Scientist: The target is profilin from Saccharomycetales: MSWQAYTDNLIATGKIDRAALYSRAGDSQWAQSQNLVLGGGEIQELAQGYDNPSELQAKGLHVQGQKYFLIKADDRSIYGKHDAEGIIAVRTKQTILIGHYPAGVQAGEATTIVEKLADYLISVGY

The starting nanobody, numbered sequentially along its chain: QVQLQESGGGLVQAGGSLRLSCAASGRTFRIAMTGWFRQAPGKEREFVATINLIFDRTYYTDSVKGRFTISRDNAKNTVYLQMNSLKPDDTAVYYCAAGDYLSTEYNDESEYDYWGQGTQVTVSS

Modelled complex:
């Protein structure tokens, strides 16, 4: 199995311009496309936010040094926004699936795309 | 774990149409992509079309673009190949194939884990 194929397929939708797949704990990157790489503090902030969102609620989420204003955080889904672009980060059984969408893409379209792939990963045990 | 059954093959005159069906049974939730390959007598099996079942993205070999359409009916676990404007060169055994994982190498047979028995399509002049 190639994890790279999953992040590449997000890019191929034309709505997600950068993508990454991390272990659920955030301790390793399984794949990325178009240079979406979270630093150790950034991925740990995100990974912990699914179970304890108070820090994200107070300070937002950080991706490659850019602060995103928190739109949603629950046990599965964390969405952040900066101007007209955003981050969709969905936790599955074994992974965190992350997509960035650029200005001009509707947040709902990006959300549906990332959530659909997350649903598939969950259905096959990831 | 997954069984594929093709149907809809037959004899048709050039310019005619056929619709092939590929019905999946078994652990169908695993299937991420379904495609069609064909093999004419004395030739290597070649890629025809595939559909990414997660995003409904479709891919076609050049010789069938604009004539063939791959689609799916999720409720029936069935993928279709609508073949229009058929030519004698389209004569082949058509095989349905399914892969358990997404692949960007959608035209590579090795990326498909399950295969049907094939259905004959014969296009006469």
């Amino acid at each position: 199995m190639s994890w790279q194929a999953y992040t590449d397929n997000l890019i191929a939708t034309g709505k997600i311009d950068r993508a990454a797949l991390y272990s659920r704990a955030g301790d390793s990157q399984w794949a990325q496309s178009q240079n979406l790489v979270l630093g150790g503090g950034e991925i740990q902030e995100l990974a912990q936010g699914y179970d304890n969102p108070s820090e994200l609620q107070a300070k937002g989420l950080h991706v490659q040094g850019q602060k995103y204003f928190l739109i949603k955080a629950d046990d599965r889904s964390i969405y952040g926004k900066h101007d007209a672009e955003g981050i969709i980060a969905v936790r599955t059984k074994q992974t965190i699936l992350i997509g960035h969408y650029p200005a001009g893409v509707q947040a709902g379209e990006a959300t549906t795309i990332v959530e659909k792939l997350a649903d598939y990963l969950i259905s096959v045990g990831y | 774990q997954v069984q594929l059954q093709e149907s809809g093959g037959g004899l048709v005159q050039a310019g005619g149409s056929l619709r092939l069906s590929c019905a999946a049974s078994g652990r169908t939730f695993r299937i991420a992509m379904t495609g069609w390959f064909r093999q004419a007598p004395g030739k290597e099996r070649e890629f025809v079309a595939t559909i990414n079942l997660i995003f409904d993205r479709t891919y076609y070999t050049d010789s069938v673009k604009g004539r063939f359409t791959i689609s799916r009916d999720n409720a029936k676990n069935t993928v279709y190949l609508q073949m229009n404007s058929l030519k004698p060169d389209d004569t082949a055994v058509y095989y349905c194939a399914a892969g358990d994982y997404l692949s960007t190498e959608y035209n590579d047979e090795s990326e498909y884990d399950y295969w049907g028995q094939g259905t004959q399509v014969t296009v006469s002049s």

Colleague: All structures and binding effects here are computed predictions, not measurements.

Scientist: The first round is R30Y in the binder's CDR1, where the arginine's backbone hydrogen-bonds to target Y120. In the model, does it tighten or loosen the complex?

Colleague: It loosens it greatly, leaving no reliable pose. A backbone bond needs no particular side chain, so perhaps the bulky ring fits poorly.

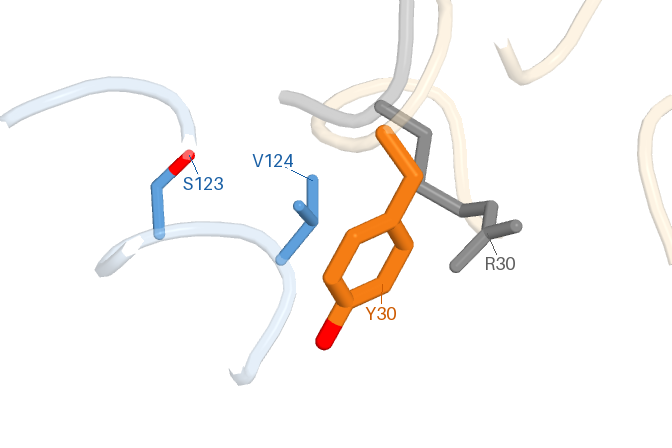
R30Y near target S123 and V124, with the old side chain gray, the new one orange and target residues blue. The close-ups each come from a single predicted structure, whose polar contacts are dashed; the text goes by what most predictions agree on, which may be fewer bonds.

Scientist: In CDR3, Y101 rests against target M1. Any binding benefit from Y101R?

Colleague: Yes, a large predicted benefit, and this becomes the parent sequence. Arginine still touches M1, while binder L102 gains a backbone hydrogen bond to target Y6 and binder I54 reaches target K116. The flexible side chain may let the loop settle better.

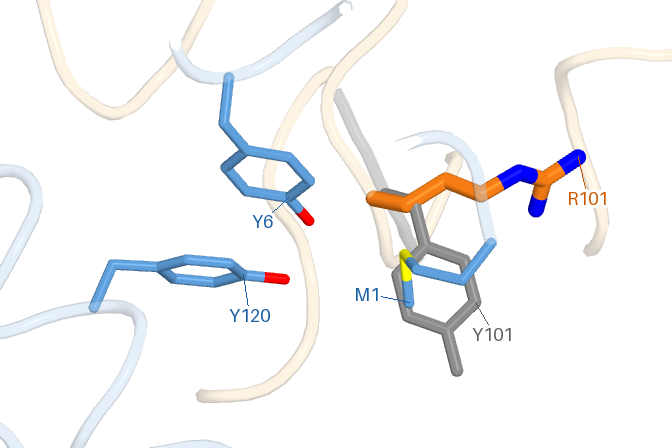
Y101R with target M1, Y6 and Y120.

Scientist: Binder I31 grazes target Y120, and N52 in CDR2 hydrogen-bonds to target N9. Does the I31M plus N52T variant bind more tightly than the parent sequence?

Colleague: No, far less tightly in the prediction, with no dependable pose. Threonine may be too short to reach N9, but I can't separate the swaps.

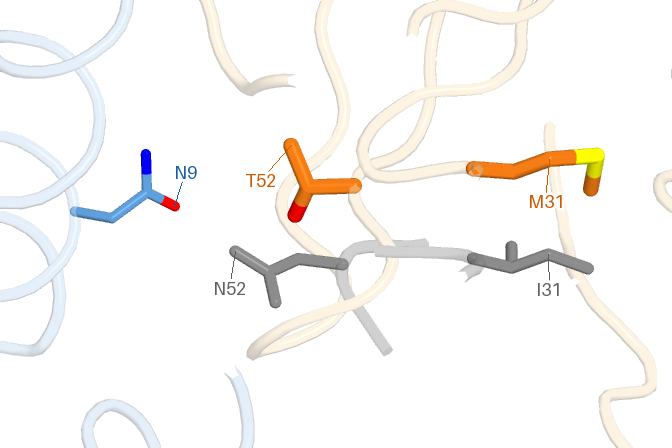
N52T and I31M with target N9.

Scientist: Binder L102 packs against target Y6 and N9, besides its backbone bond. Does L102F tighten or loosen the modelled complex?

Colleague: It loosens it sharply, and the binder's placement becomes uncertain. The space probably can't accommodate a rigid ring.

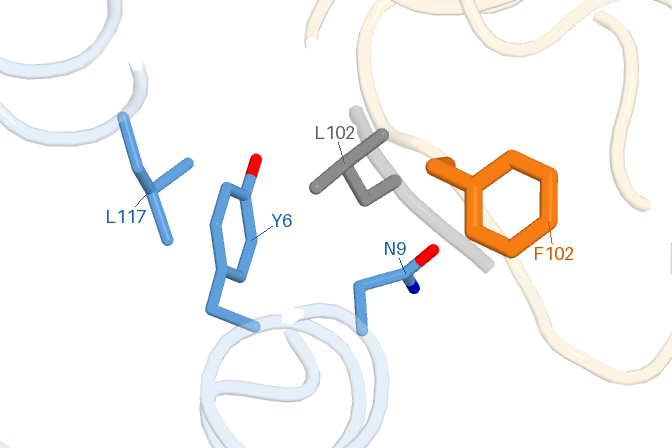
L102F overlaid on the parent's pose, with target Y6, N9 and L117.

Scientist: M33 in CDR1 has no lasting contact with the target. Any benefit from M33F?

Colleague: Yes, a predicted benefit, so it joins the parent sequence. Phenylalanine makes no lasting contact either, but binder S103 gains a backbone hydrogen bond to target N9. The ring may support the loops from within the nanobody.

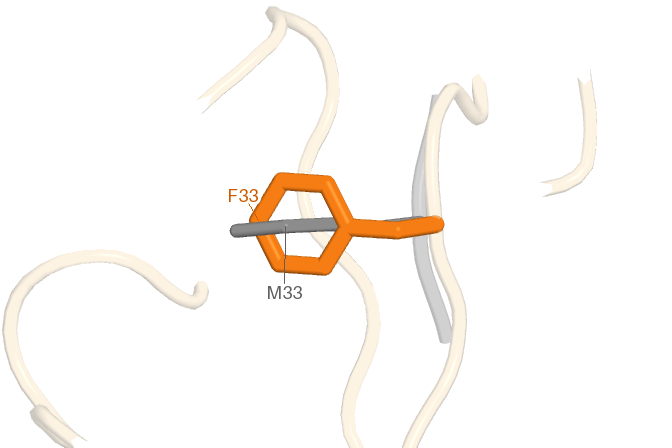
M33F, with no target residue close enough to draw.

Scientist: Next door, binder A32 lies against target Y120. Does the A32G variant bind more tightly?

Colleague: No, it's predicted to bind less tightly, although the backbones of binder G32 and R101 now hydrogen-bond to Y120. Losing the methyl's packing and making the loop floppier may outweigh those bonds.

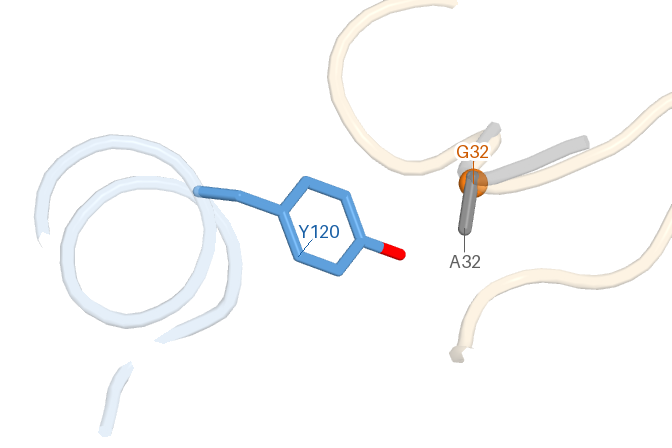
A32G with target Y120.

Scientist: Binder S103 holds target N9 through its backbone. What does S103D do to the modelled complex?

Colleague: It loosens it greatly. Aspartate only brushes N9, and binder L102 loses its bond to target Y6. A negative charge may be unwelcome along this helix, which carries target D8.

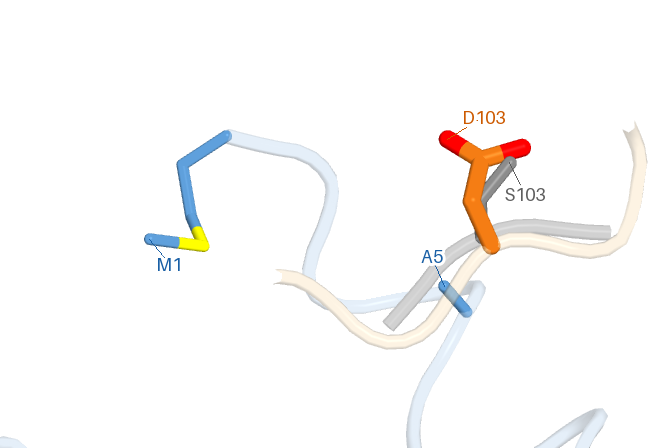
S103D with target M1 and A5.

Scientist: Any benefit from S103L, replacing that same N9-bonded serine?

Colleague: No predicted benefit or harm, so serine stays. Leucine keeps the backbone bond, which suggests that aspartate's problem is charge rather than size.

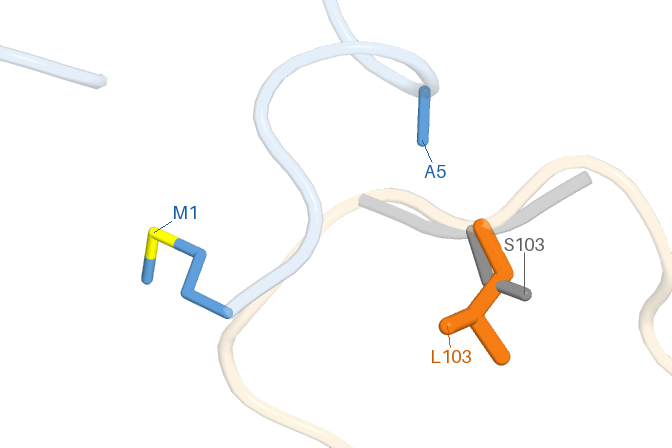
S103L with target M1 and A5.

Scientist: In CDR2, R57 packs against target A12 and hydrogen-bonds to its backbone. Does the R57S variant bind more tightly?

Colleague: No, about as tightly in the model, and it isn't kept. Serine has no steady target contact, so arginine's interactions seem to add little overall.

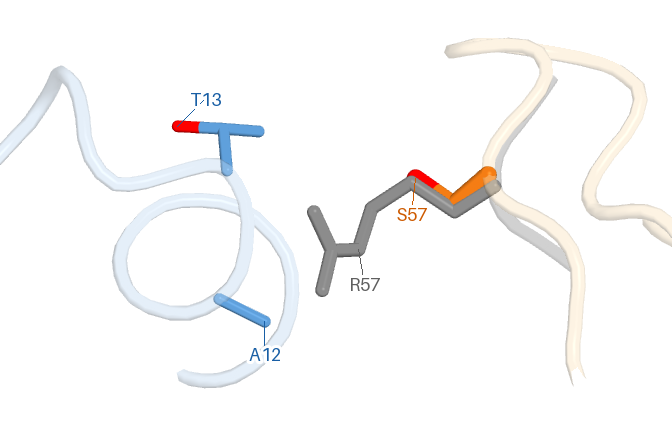
R57S with target A12 and T13.

Scientist: Binder R101 touches target M1. With F33 now present, does R101Y tighten or loosen the complex?

Colleague: The modelled complex is much looser. Tyrosine touches both M1 and target Y6, but binder L102 loses its backbone bond to Y6. That bond again comes and goes with arginine, and it seems to matter more than extra ring contact.

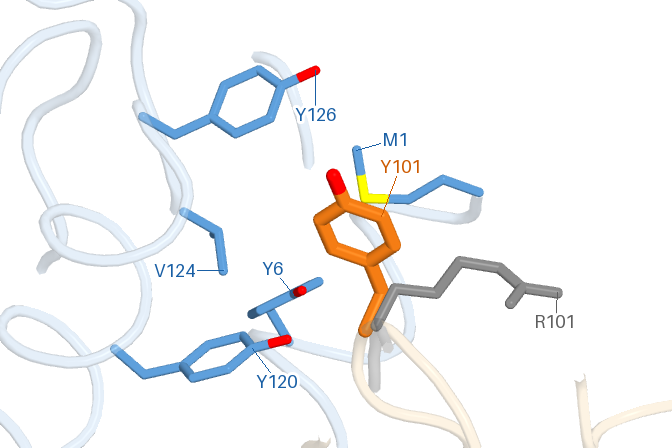
R101Y with target M1, Y6, Y120, V124 and Y126.

Scientist: F29 in CDR1 leans on target S123, and binder R57 still holds target A12. Any benefit from F29H with R57L?

Colleague: Yes, a predicted benefit, and both enter the parent sequence. H29 only skims target Y120, S123 and V124, while L57 packs against A12 and target T13. Leucine plausibly suits their methyl groups, but either swap could be responsible.

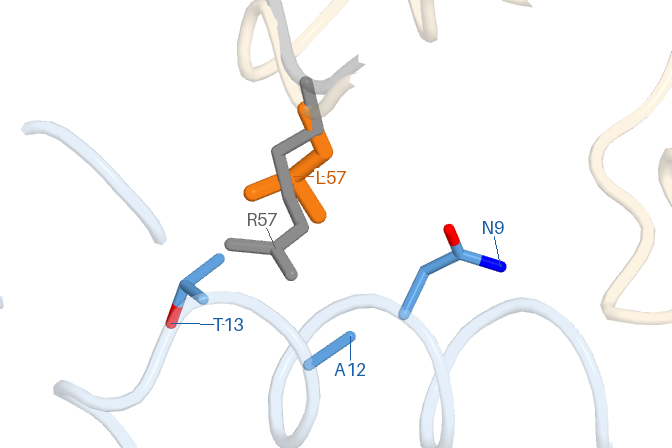
R57L with target N9, A12 and T13.

Scientist: Binder R30 has its backbone bond to target Y120 and also touches target V124. Does the R30A variant bind more tightly?

Colleague: No, predicted binding is about equal, so arginine remains. Alanine keeps the bond and gives up V124. The long side chain looks dispensable, which fits tyrosine's trouble being its ring.

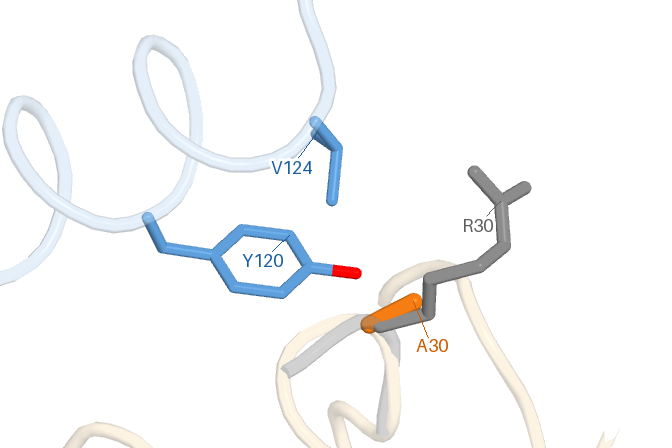
R30A with target Y120 and V124.

Scientist: I54 in CDR2 nestles against target K116, L117 and Y120. Does I54G tighten or loosen the modelled complex?

Colleague: It loosens it severely, and no convincing pose emerges. Glycine probably leaves that largely hydrophobic patch uncovered and makes the loop more mobile.

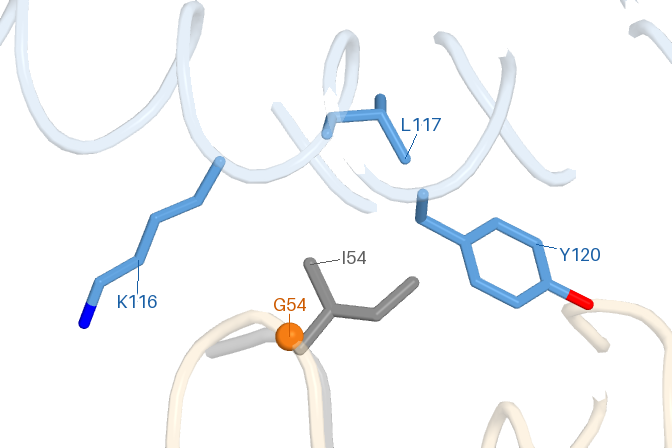
I54G with target K116, L117 and Y120.

Scientist: Binder F55 spans target N9, L10, T13, I113 and L117. Any benefit from F55L?

Colleague: Neither benefit nor harm is predicted, and phenylalanine stays. Leucine loses L10 and L117 but keeps the rest. A sizeable hydrophobic side chain seems sufficient, aromatic or not.

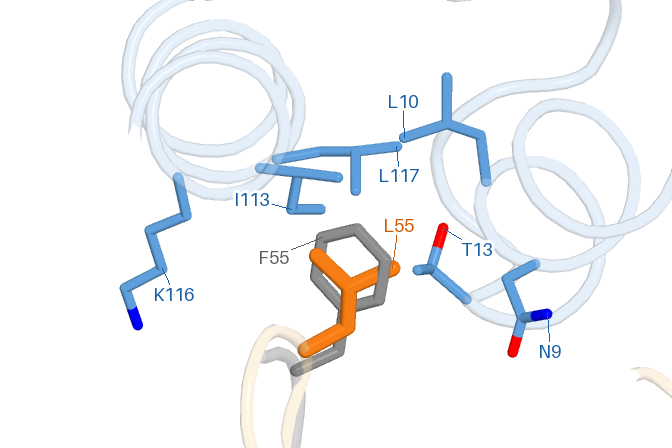
F55L with target N9, L10, T13, I113, K116 and L117.

Scientist: Back at binder S103, with its backbone bond to target N9, does the S103I variant bind more tightly?

Colleague: No, about as tightly in the prediction, so the parent sequence stands. The bond survives, and binder Y106 gains packing against N9 while binder T104 loses target A5 and D8. Those changes may cancel.

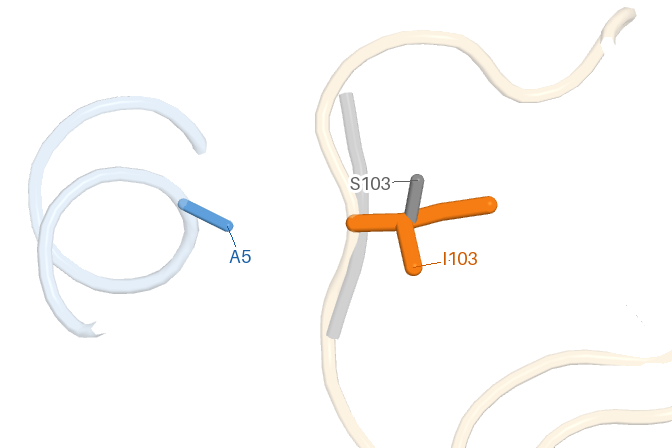
S103I with target A5.

Scientist: Binder R101 touches target M1, and L102 bonds to target Y6 and packs against Y6 and N9. Together, do R101L and L102V tighten or loosen the modelled complex?

Colleague: They loosen it greatly. L101 has no steady contact, and V102 only grazes target A5 and N9. Binder F55 also loses target L10, and T104 loses A5. The shorter side chains may unseat CDR3, though I can't apportion the effect.

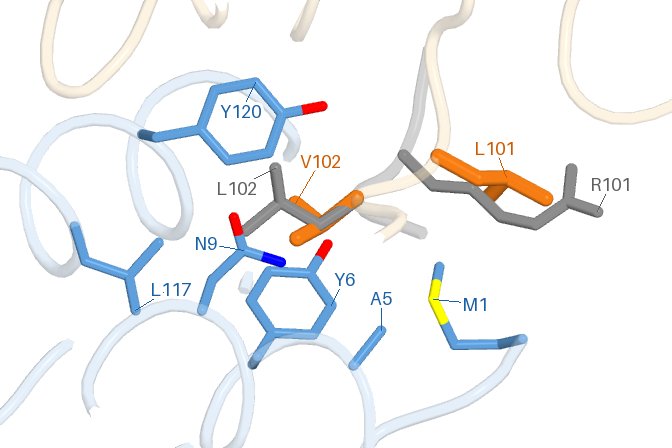
L102V and R101L with target M1, A5, Y6, N9, L117 and Y120.

Scientist: Which design comes out best overall?

Colleague: The one carrying F29H, M33F, R57L and Y101R, predicted to bind far better than the start, with a confidently modelled interface: QVQLQESGGGLVQAGGSLRLSCAASGRTHRIAFTGWFRQAPGKEREFVATINLIFDLTYYTDSVKGRFTISRDNAKNTVYLQMNSLKPDDTAVYYCAAGDRLSTEYNDESEYDYWGQGTQVTVSS

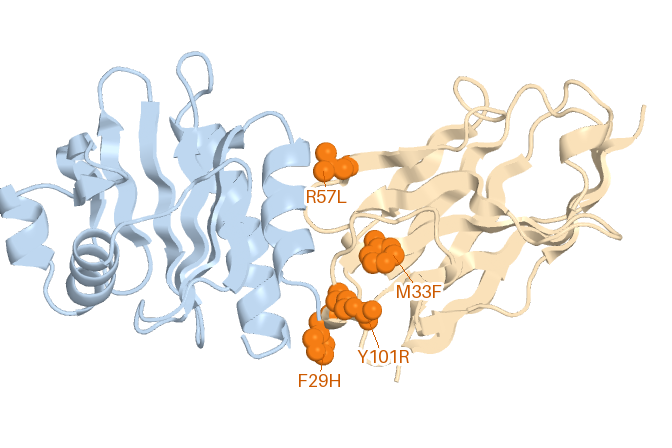
The whole final complex, target pale blue and binder pale orange, with side chains that differ from the start as orange spheres.

Scientist: So what does this target want from a binder?

Colleague: The predictions favor hydrophobic packing and backbone hydrogen bonds across the helices bearing target N9 and Y120. In the binder, they favor alanine at 32 against Y120, isoleucine at 54 against K116, L117 and Y120, and phenylalanine or leucine at 55 toward T13 and I113. In CDR3, they favor arginine at 101 and leucine at 102, by target M1, Y6 and N9. Binder positions 30, 100, 102 and 103 supply backbone bonds, and phenylalanine at 33 seems to help indirectly.

Binder N52 is worth keeping for its bond to target N9, though it only changes alongside another swap. Likewise, H29 and L57 are favored only as a pair. Position 57 is forgiving, and 103 accepts serine, leucine or isoleucine. The predictions argue against glycine at 32 or 54, aspartate at 103, and aromatic rings at 30, 101 or 102.